# Mutating an antibody against an Ehrlichia-family frataxin-like domain

The site on this frataxin-like domain protein from Neoehrlichia posed a mixed chemical problem. Its helices, strands and loops placed oily side chains beside charged and polar groups, so an antibody had to cover the former without stranding the latter. All structures and binding effects here are computed and may be mistaken.

Target: MVKSLSISQFQNLACESLNSLLFLIENADYNNVLECDSYEGLIKIASEKNEYVISKHDFSMQIWVSSPLSGSVRFSYDSDLKIWCNEAGCNLVEFIKKEMHLLFNIVI

Starting antibody Fv: VH: EVQLVQSGAEVKKPGSSVKVSCKASGYDITDSLMHWVRQAPGQSLEWIGYIQPDNGKTDYNQKFKNRATLTVDNPTNTAYMELSSLRSEDTAFYYCVNHQNGNSYWGQGTLVTVSS VL: DIQLTQSPSTLSASVGDRVTITCRASESTILRALADYTWFQQKPGKAPKLLMYAADELQSGVPSRFSGSGSGTEFTLTISSLQPDDFATYYCQQLLGNRSSFGQGTKVEVK

The predicted pose of the binder on its target:
Amino acid sequence: MVKSLSISQFQNLACESLNSLLFLIENADYNNVLECDSYEGLIKIASEKNEYVISKHDFSMQIWVSSPLSGSVRFSYDSDLKIWCNEAGCNLVEFIKKEMHLLFNIVI
Amino acid sequence: EVQLVQSGAEVKKPGSSVKVSCKASGYDITDSLMHWVRQAPGQSLEWIGYIQPDNGKTDYNQKFKNRATLTVDNPTNTAYMELSSLRSEDTAFYYCVNHQNGNSYWGQGTLVTVSS
Amino acid sequence: DIQLTQSPSTLSASVGDRVTITCRASESTILRALADYTWFQQKPGKAPKLLMYAADELQSGVPSRFSGSGSGTEFTLTISSLQPDDFATYYCQQLLGNRSSFGQGTKVEVK
Repeated sequence: MVKSLSISQFQNLACESLNSLLFLIENADYNNVLECDSYEGLIKIASEKNEYVISKHDFSMQIWVSSPLSGSVRFSYDSDLKIWCNEAGCNLVEFIKKEMHLLFNIVI
Repeated sequence: EVQLVQSGAEVKKPGSSVKVSCKASGYDITDSLMHWVRQAPGQSLEWIGYIQPDNGKTDYNQKFKNRATLTVDNPTNTAYMELSSLRSEDTAFYYCVNHQNGNSYWGQGTLVTVSS
Repeated sequence: DIQLTQSPSTLSASVGDRVTITCRASESTILRALADYTWFQQKPGKAPKLLMYAADELQSGVPSRFSGSGSGTEFTLTISSLQPDDFATYYCQQLLGNRSSFGQGTKVEVK
């Protein structure tokens, strides 16, 4: 009983989610240890030693995270729960919260 | 089940135009992009462009930008590709292609033959 | 404009061989993180068939002897043990901002 998003719904949700995530990270980076860049459909979060790239992928209708800790992790939108989930059942925001804490000691 | 059914083969003279239809079933075409791809006999695949049916946005391979026109008729769930100023090198199979949810659905192909 | 170059252009192999086909993109930018890489198989007289998407995801119903990988500008398709059904032409594709490019194809033929 999987309900597919339309391309427009996916594009809007993904871009909104990336923008919201960037906002949360930037506001939690009190010590300014990160440099964040935003492009359409992509955000980059970098320090001197580490780089995250988080991007939307229209073909698979996913958000992908390129993580220095976890490698490539991919999230699909669950329309019932209204969250982005990976195969392990972890949502995107919680995944990023955990890794920002582990790598940068940033508490979101 | 997603299906893309294209119009039949066409024989055209140089300088004329052709319009190939692609009727979708099993989904609403406004839900995803429609790509067009061609393949001359014995040759590689060549991307023509895409249309996003819900807002009419198009993008084209530079090679076709001034000769190809992609349109949709949303009530009939049908996409169209028109190619103008036909030449003999435009002889090819033309495919509509829908990528969605990690799948790729291809029409059966339409042979367009351009000859005097 | 991104060019995709496949290598080799033609490959002669025997049943049971390990086959690797390489696809290389002409540019490497931060925007390539938006790229989606797919692999298609095509037999004479038929439309292409999707084998792989997202560089390494196997399409449903495709045998597990097919695998994909890639990093940066280089992406590969591997057939771990070639079967008679696998003699075909293979195309890589890049989707970048929904613009598409195809490699020139690799014909895998019987030795």

Numbering is sequential along each chain. Antibody residues are marked heavy or light, and all others are the target's. Each design was compared with the reference, the best design up to that point.

1. Heavy H99F/light D36I was predicted to bind worse. In CDR-H3, heavy Phe99 lay against Phe59 as the histidine had. In CDR-L1, light Ile36 gave up the aspartate's contact with Phe59 for His57 and Trp64. Neither mutation could be blamed individually.

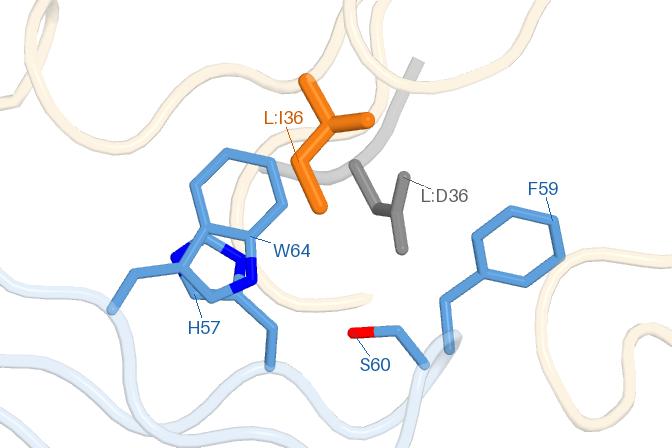
Light D36I near His57, Phe59 and Trp64, with the old side chain gray, the new one orange and target residues blue. These views use one predicted model apiece and draw its polar contacts as dashes; a bond that most other predictions lack is treated as absent in the text.

2. Light T38Y ranked lower. Light Thr38 had rested against Phe59, and the tyrosine variant could not be placed reliably. The ring may have been too large, but the uncertain model left this a guess.

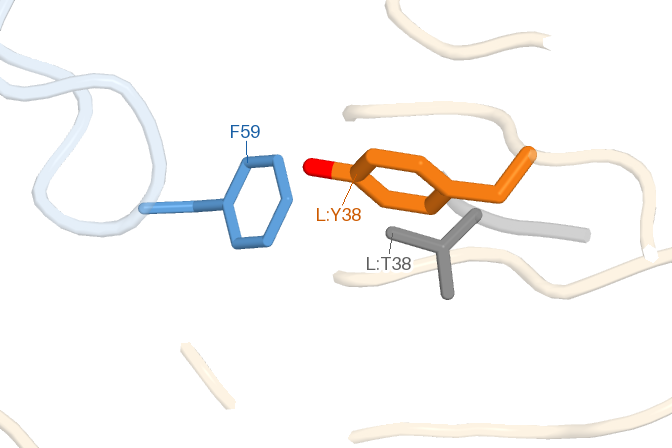
Light T38Y with target Phe59.

3. Light L31D was predicted to be harmless. The CDR-L1 leucine had made no lasting contact, whereas the aspartate formed a salt bridge with Lys44. Light Glu57, however, came close to the like charge of Glu87, perhaps offsetting the gain. The reference stayed.

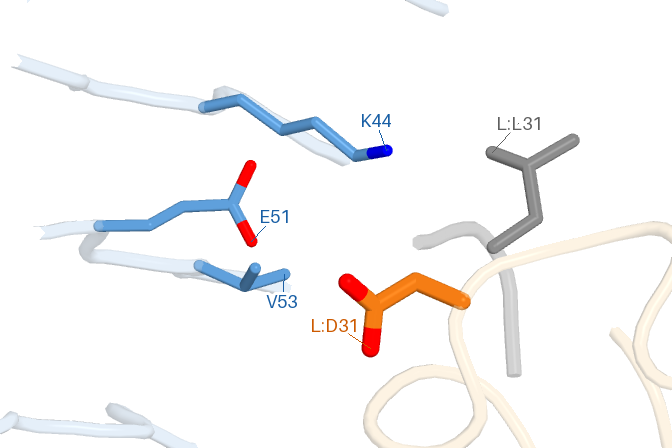
Light L31D near Lys44, Glu51 and Val53, with the old binder laid onto the new pose.

4. Light L34R left the ranking about level and was not kept. The arginine preserved the leucine's contacts with Gly41 and Leu42 and added hydrogen bonds to Glu40's backbone and to His57. Its positive charge also approached Lys56, which may have cancelled the benefit.

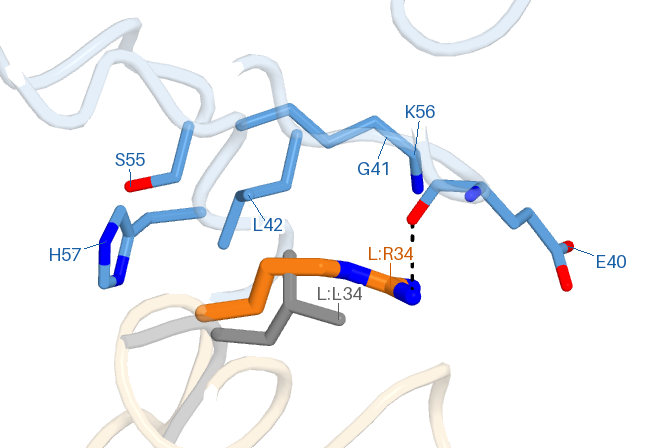
Light L34R among Glu40, Gly41, Leu42, Lys56 and His57.

5. Heavy Q100Y/light D36T was predicted to bind better and became the reference. Heavy Gln100 had only grazed Phe59; the tyrosine lay against Ser6, Ile7 and Met61 and hydrogen-bonded to Leu5's backbone. Neighboring heavy Asn101 gained a backbone hydrogen bond with Phe59, while light Thr36 left Phe59 and brushed His57 and Trp64. A ring with a polar tip plausibly suited this mixed patch, though the mutations were not tested separately.

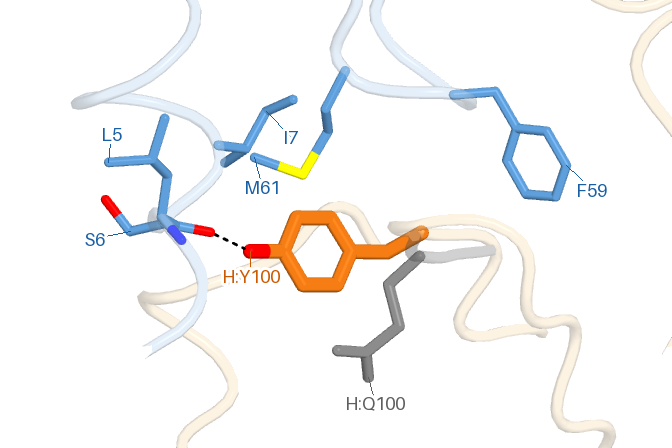
Heavy Q100Y with Leu5, Ser6, Ile7, Phe59 and Met61.

6. Light A35I made no real difference to the ranking and was set aside. The CDR-L1 alanine had skimmed His57, and the larger isoleucine only skimmed His57 and Trp64, apparently burying little extra surface.

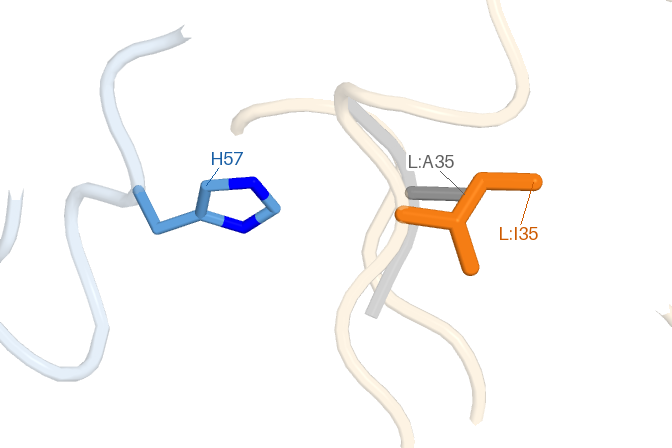
Light A35I beside His57.

7. Heavy D54L/light I30W ranked far lower. Light Trp30 reached Tyr39, where the isoleucine had no stable contact in the reference. In CDR-H2, heavy Leu54 could not replace the aspartate's hydrogen bond to Ser8, and heavy Gln52 and Tyr100 both slipped off Ile7. A loosened hold on this helix was a possible cause.

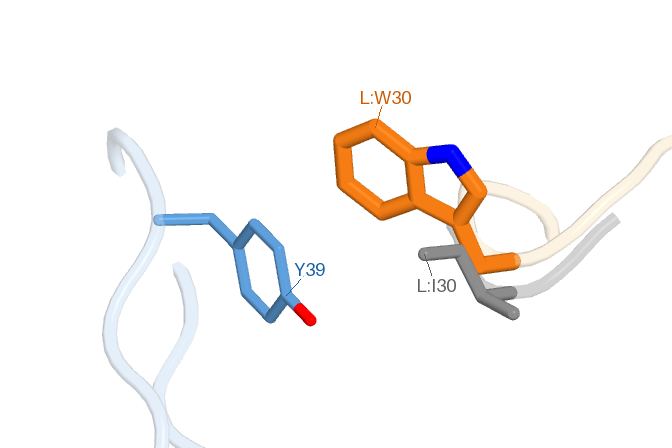
Light I30W beside Tyr39.

8. Light A35I/G97L was predicted to be harmless, and the reference stood. Light Ile35 again brushed His57 and Trp64, while light Leu97 in CDR-L3 just reached Glu40, which the glycine had not. Heavy Tyr100 traded Ser6 and Ile7 for Ser4, and light Thr36 and Leu50 met Phe59.

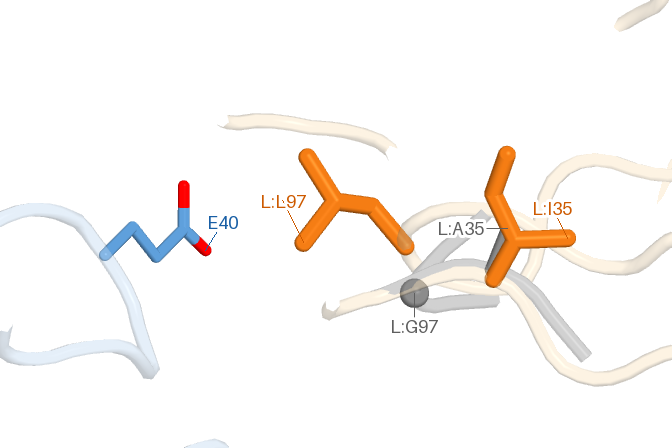
Light A35I/G97L with target Glu40.

9. Light L31S/L95F was predicted to bind worse. Light position 31 stayed clear of the target. In CDR-L3, light Phe95 contacted Phe59 as the leucine had, but heavy Tyr100 moved off Ser6 and Ile7. The larger, flatter ring may have fitted less well, although its effect was not isolated.

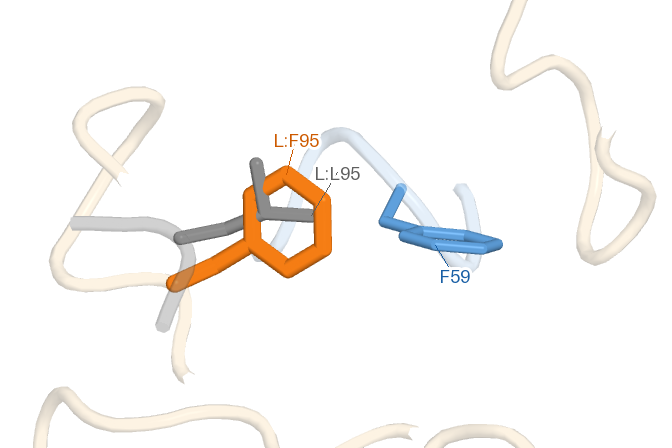
Light L95F against Phe59.

10. Heavy N101V/light L31Q ranked much lower. The valine kept the asparagine's contact with Met61 but lost its hydrogen bonds to Ser4 and Phe59's backbone. Light Gln31, like the leucine, did not engage the target. Valine's branching may have hindered the CDR-H3 backbone's approach.

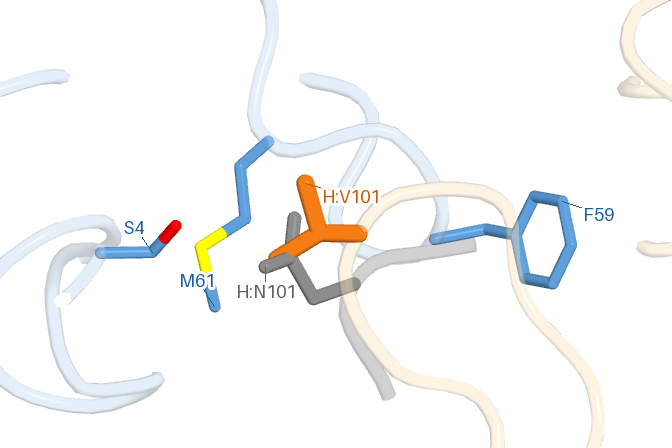
Heavy N101V near Ser4, Phe59 and Met61.

11. Light L95N was predicted to be very harmful. The leucine's packing against Phe59 vanished with the shorter, polar asparagine, and CDR-H3 lost contacts too. This single mutation suggested that Phe59 needed a nonpolar partner here.

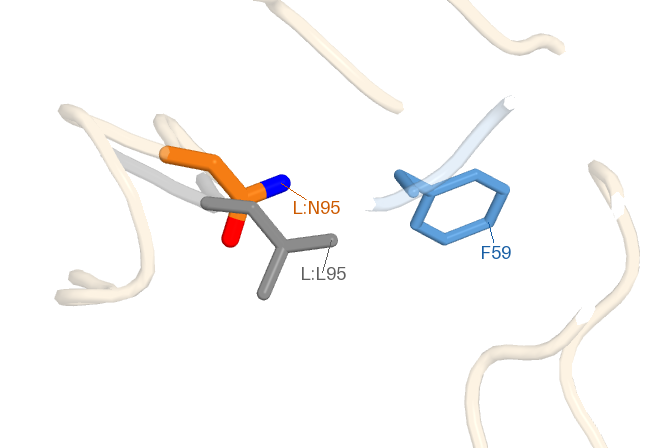
Light L95N with target Phe59.

12. Light L31I/Y53F ranked about level and was not adopted. Light position 31 remained out of contact. In the framework, light Phe53 kept the tyrosine's contact with Phe59 and also touched Ser60, suggesting that the ring mattered more than the hydroxyl.

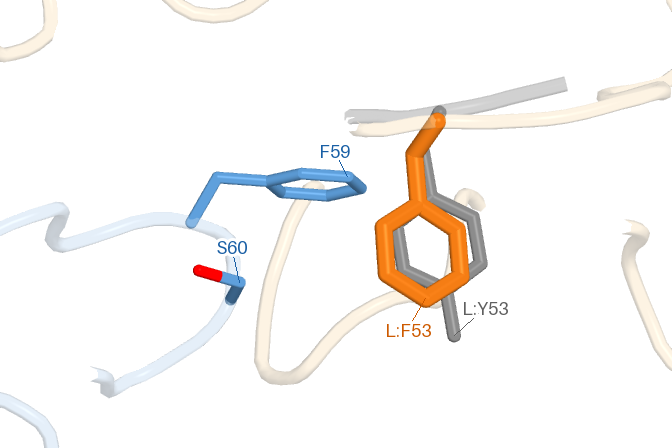
Light Y53F beside Phe59 and Ser60.

13. Light G97L alone was predicted to bind far worse. Neither glycine nor leucine held a target contact. Heavy Tyr100 left Ser6 and Ile7, but it had also done so in design 8, where this mutation was tolerated alongside light A35I. The contacts did not explain the difference.

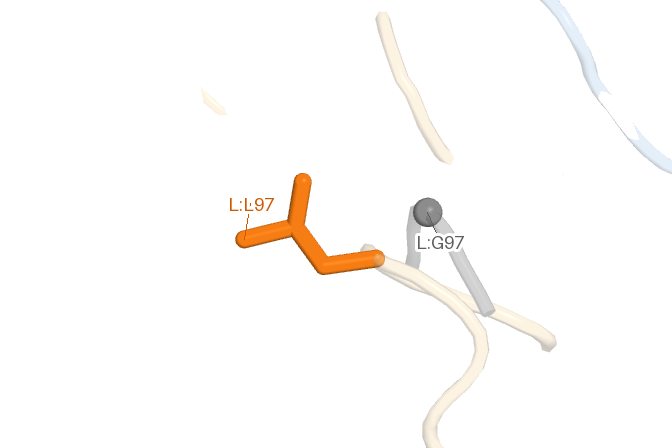
Light G97L, with no target residue close enough to be drawn.

14. Heavy Q52H/light A33L ranked far lower. The histidine kept the glutamine's hydrogen bond to Gln11 but lost the one to Ser8 and the contact with Ile7. Light Leu33 still touched Val53, yet the alanine's backbone hydrogen bonds to Ser55 and His57 disappeared, perhaps because extra bulk pushed CDR-L1 away. Either mutation could have been responsible.

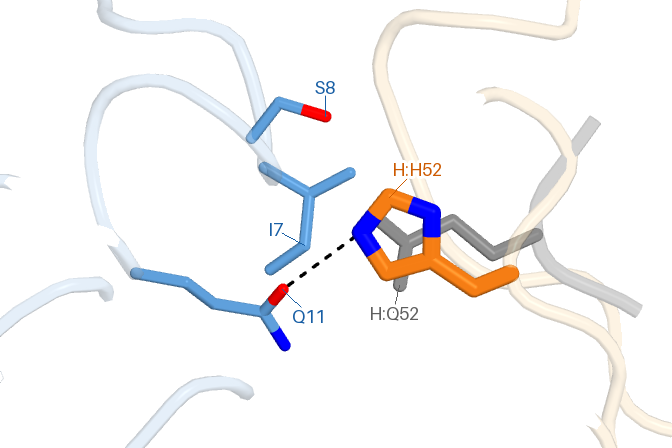
Heavy Q52H with Ile7, Ser8 and Gln11.

15. Heavy N101G/light A35I was predicted to be helpful and became the reference. The glycine gave up the asparagine's contacts with Ser4 and Met61 but kept the backbone hydrogen bond with Phe59, and heavy Tyr100 gained Asp58. Light Ile35 again only grazed His57 and Trp64. Since A35I alone had been neutral, the glycine probably contributed, perhaps by letting CDR-H3 settle closer.

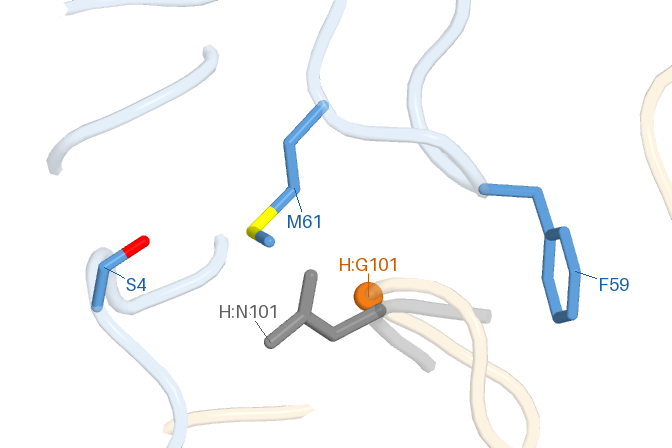
Heavy N101G near Ser4, Phe59 and Met61.

16. Heavy G101K was predicted to bind much worse. The lysine retained the backbone bond with Phe59 and reached Met61, but heavy Tyr100 lost its hydrogen bonds to the Leu5 and Ser6 backbone. New bonds to Ile7 and Ser8 evidently did not compensate. Together with the valine and glycine results, this suggested that bulk here disturbed the loop's fit.

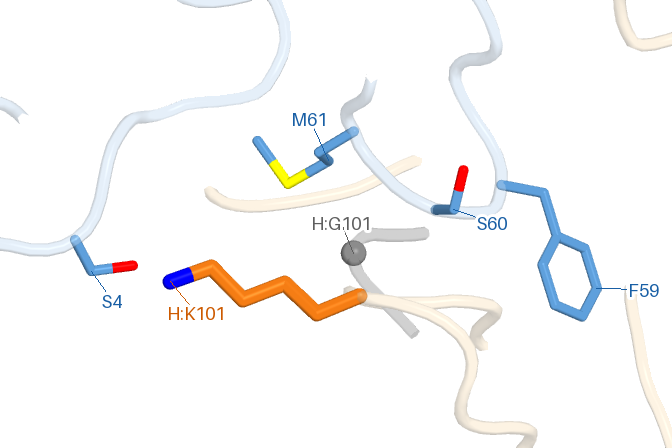
Heavy G101K with Ser4, Phe59, Ser60 and Met61.

17. Light A55I ranked higher and was carried forward. The CDR-L2 alanine had made no lasting contact, whereas the isoleucine reached Trp64, whose broad ring suits a nonpolar partner. Light Glu57 also formed a salt bridge with Arg74 and moved away from Glu87. Better packing and charge pairing both probably helped.

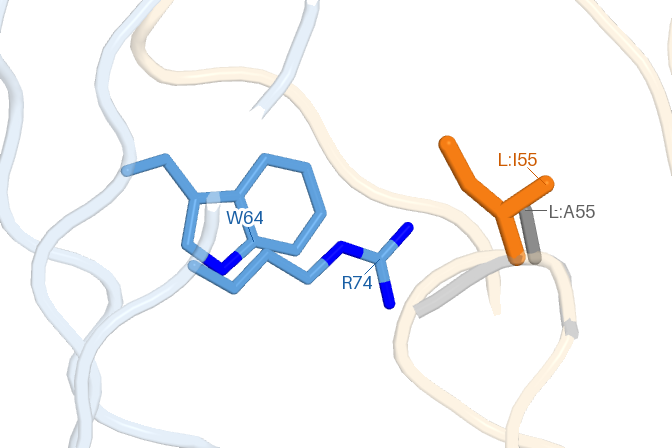
Light A55I near Trp64 and Arg74.

18. Heavy Y100R/light D56E was predicted to be severely harmful. The arginine made only a hydrogen bond to Ser4, surrendering the tyrosine's backbone partners and its packing against Ser6, Ile7, Asp58 and Met61. In CDR-L2, the longer glutamate lost the aspartate's salt bridge with Arg74. Either loss could have driven the drop.

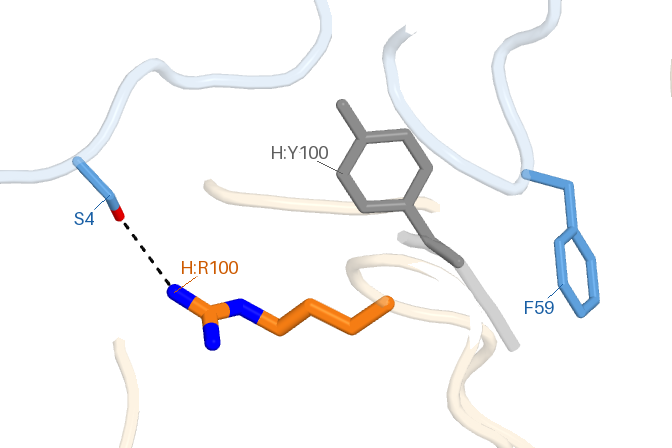
Heavy Y100R near Ser4 and Phe59, with the old binder laid onto the new pose.

Design 17 was the best overall, carrying heavy Q100Y/N101G and light A35I/D36T/A55I. It was predicted to bind far better than the starting antibody, and its interface was modelled with confidence.

Final antibody: VH: EVQLVQSGAEVKKPGSSVKVSCKASGYDITDSLMHWVRQAPGQSLEWIGYIQPDNGKTDYNQKFKNRATLTVDNPTNTAYMELSSLRSEDTAFYYCVNHYGGNSYWGQGTLVTVSS VL: DIQLTQSPSTLSASVGDRVTITCRASESTILRALITYTWFQQKPGKAPKLLMYAIDELQSGVPSRFSGSGSGTEFTLTISSLQPDDFATYYCQQLLGNRSSFGQGTKVEVK

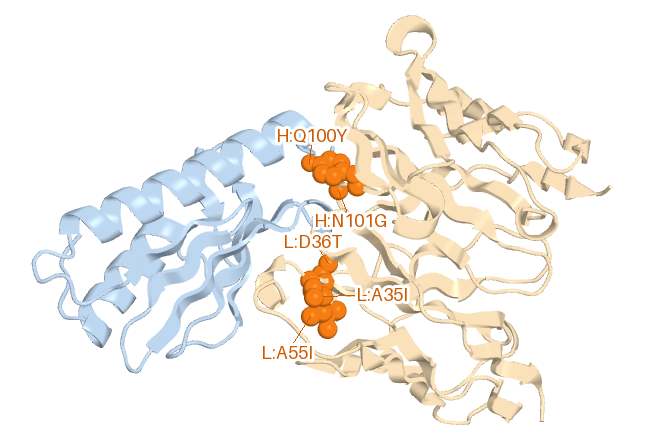
The final complex, with the target pale blue, the binder pale orange and side chains that differ from the start as orange spheres.

The predictions favored enclosing Phe59 with light Leu95, light Leu50, heavy His99 and an aromatic ring at light 53, while glycines at heavy 101 and 102 hydrogen-bonded to its backbone. They favored tyrosine at heavy 100 to span Ile7 and Met61, and isoleucine at light 55 against Trp64. The preferred designs also kept their polar anchors: heavy Gln52 and Asp54 at Gln11 and Ser8, the backbone of a small light Ala33 at Ser55 and His57, and acidic light Asp56 and Glu57 at Arg74.

The predictions argued against bulk at heavy 101, a polar residue at light 95 and, less certainly, a large ring at light 38. Added charges brought no predicted gain when like charges also came together, and new contacts seldom paid off when established hydrogen bonds were lost.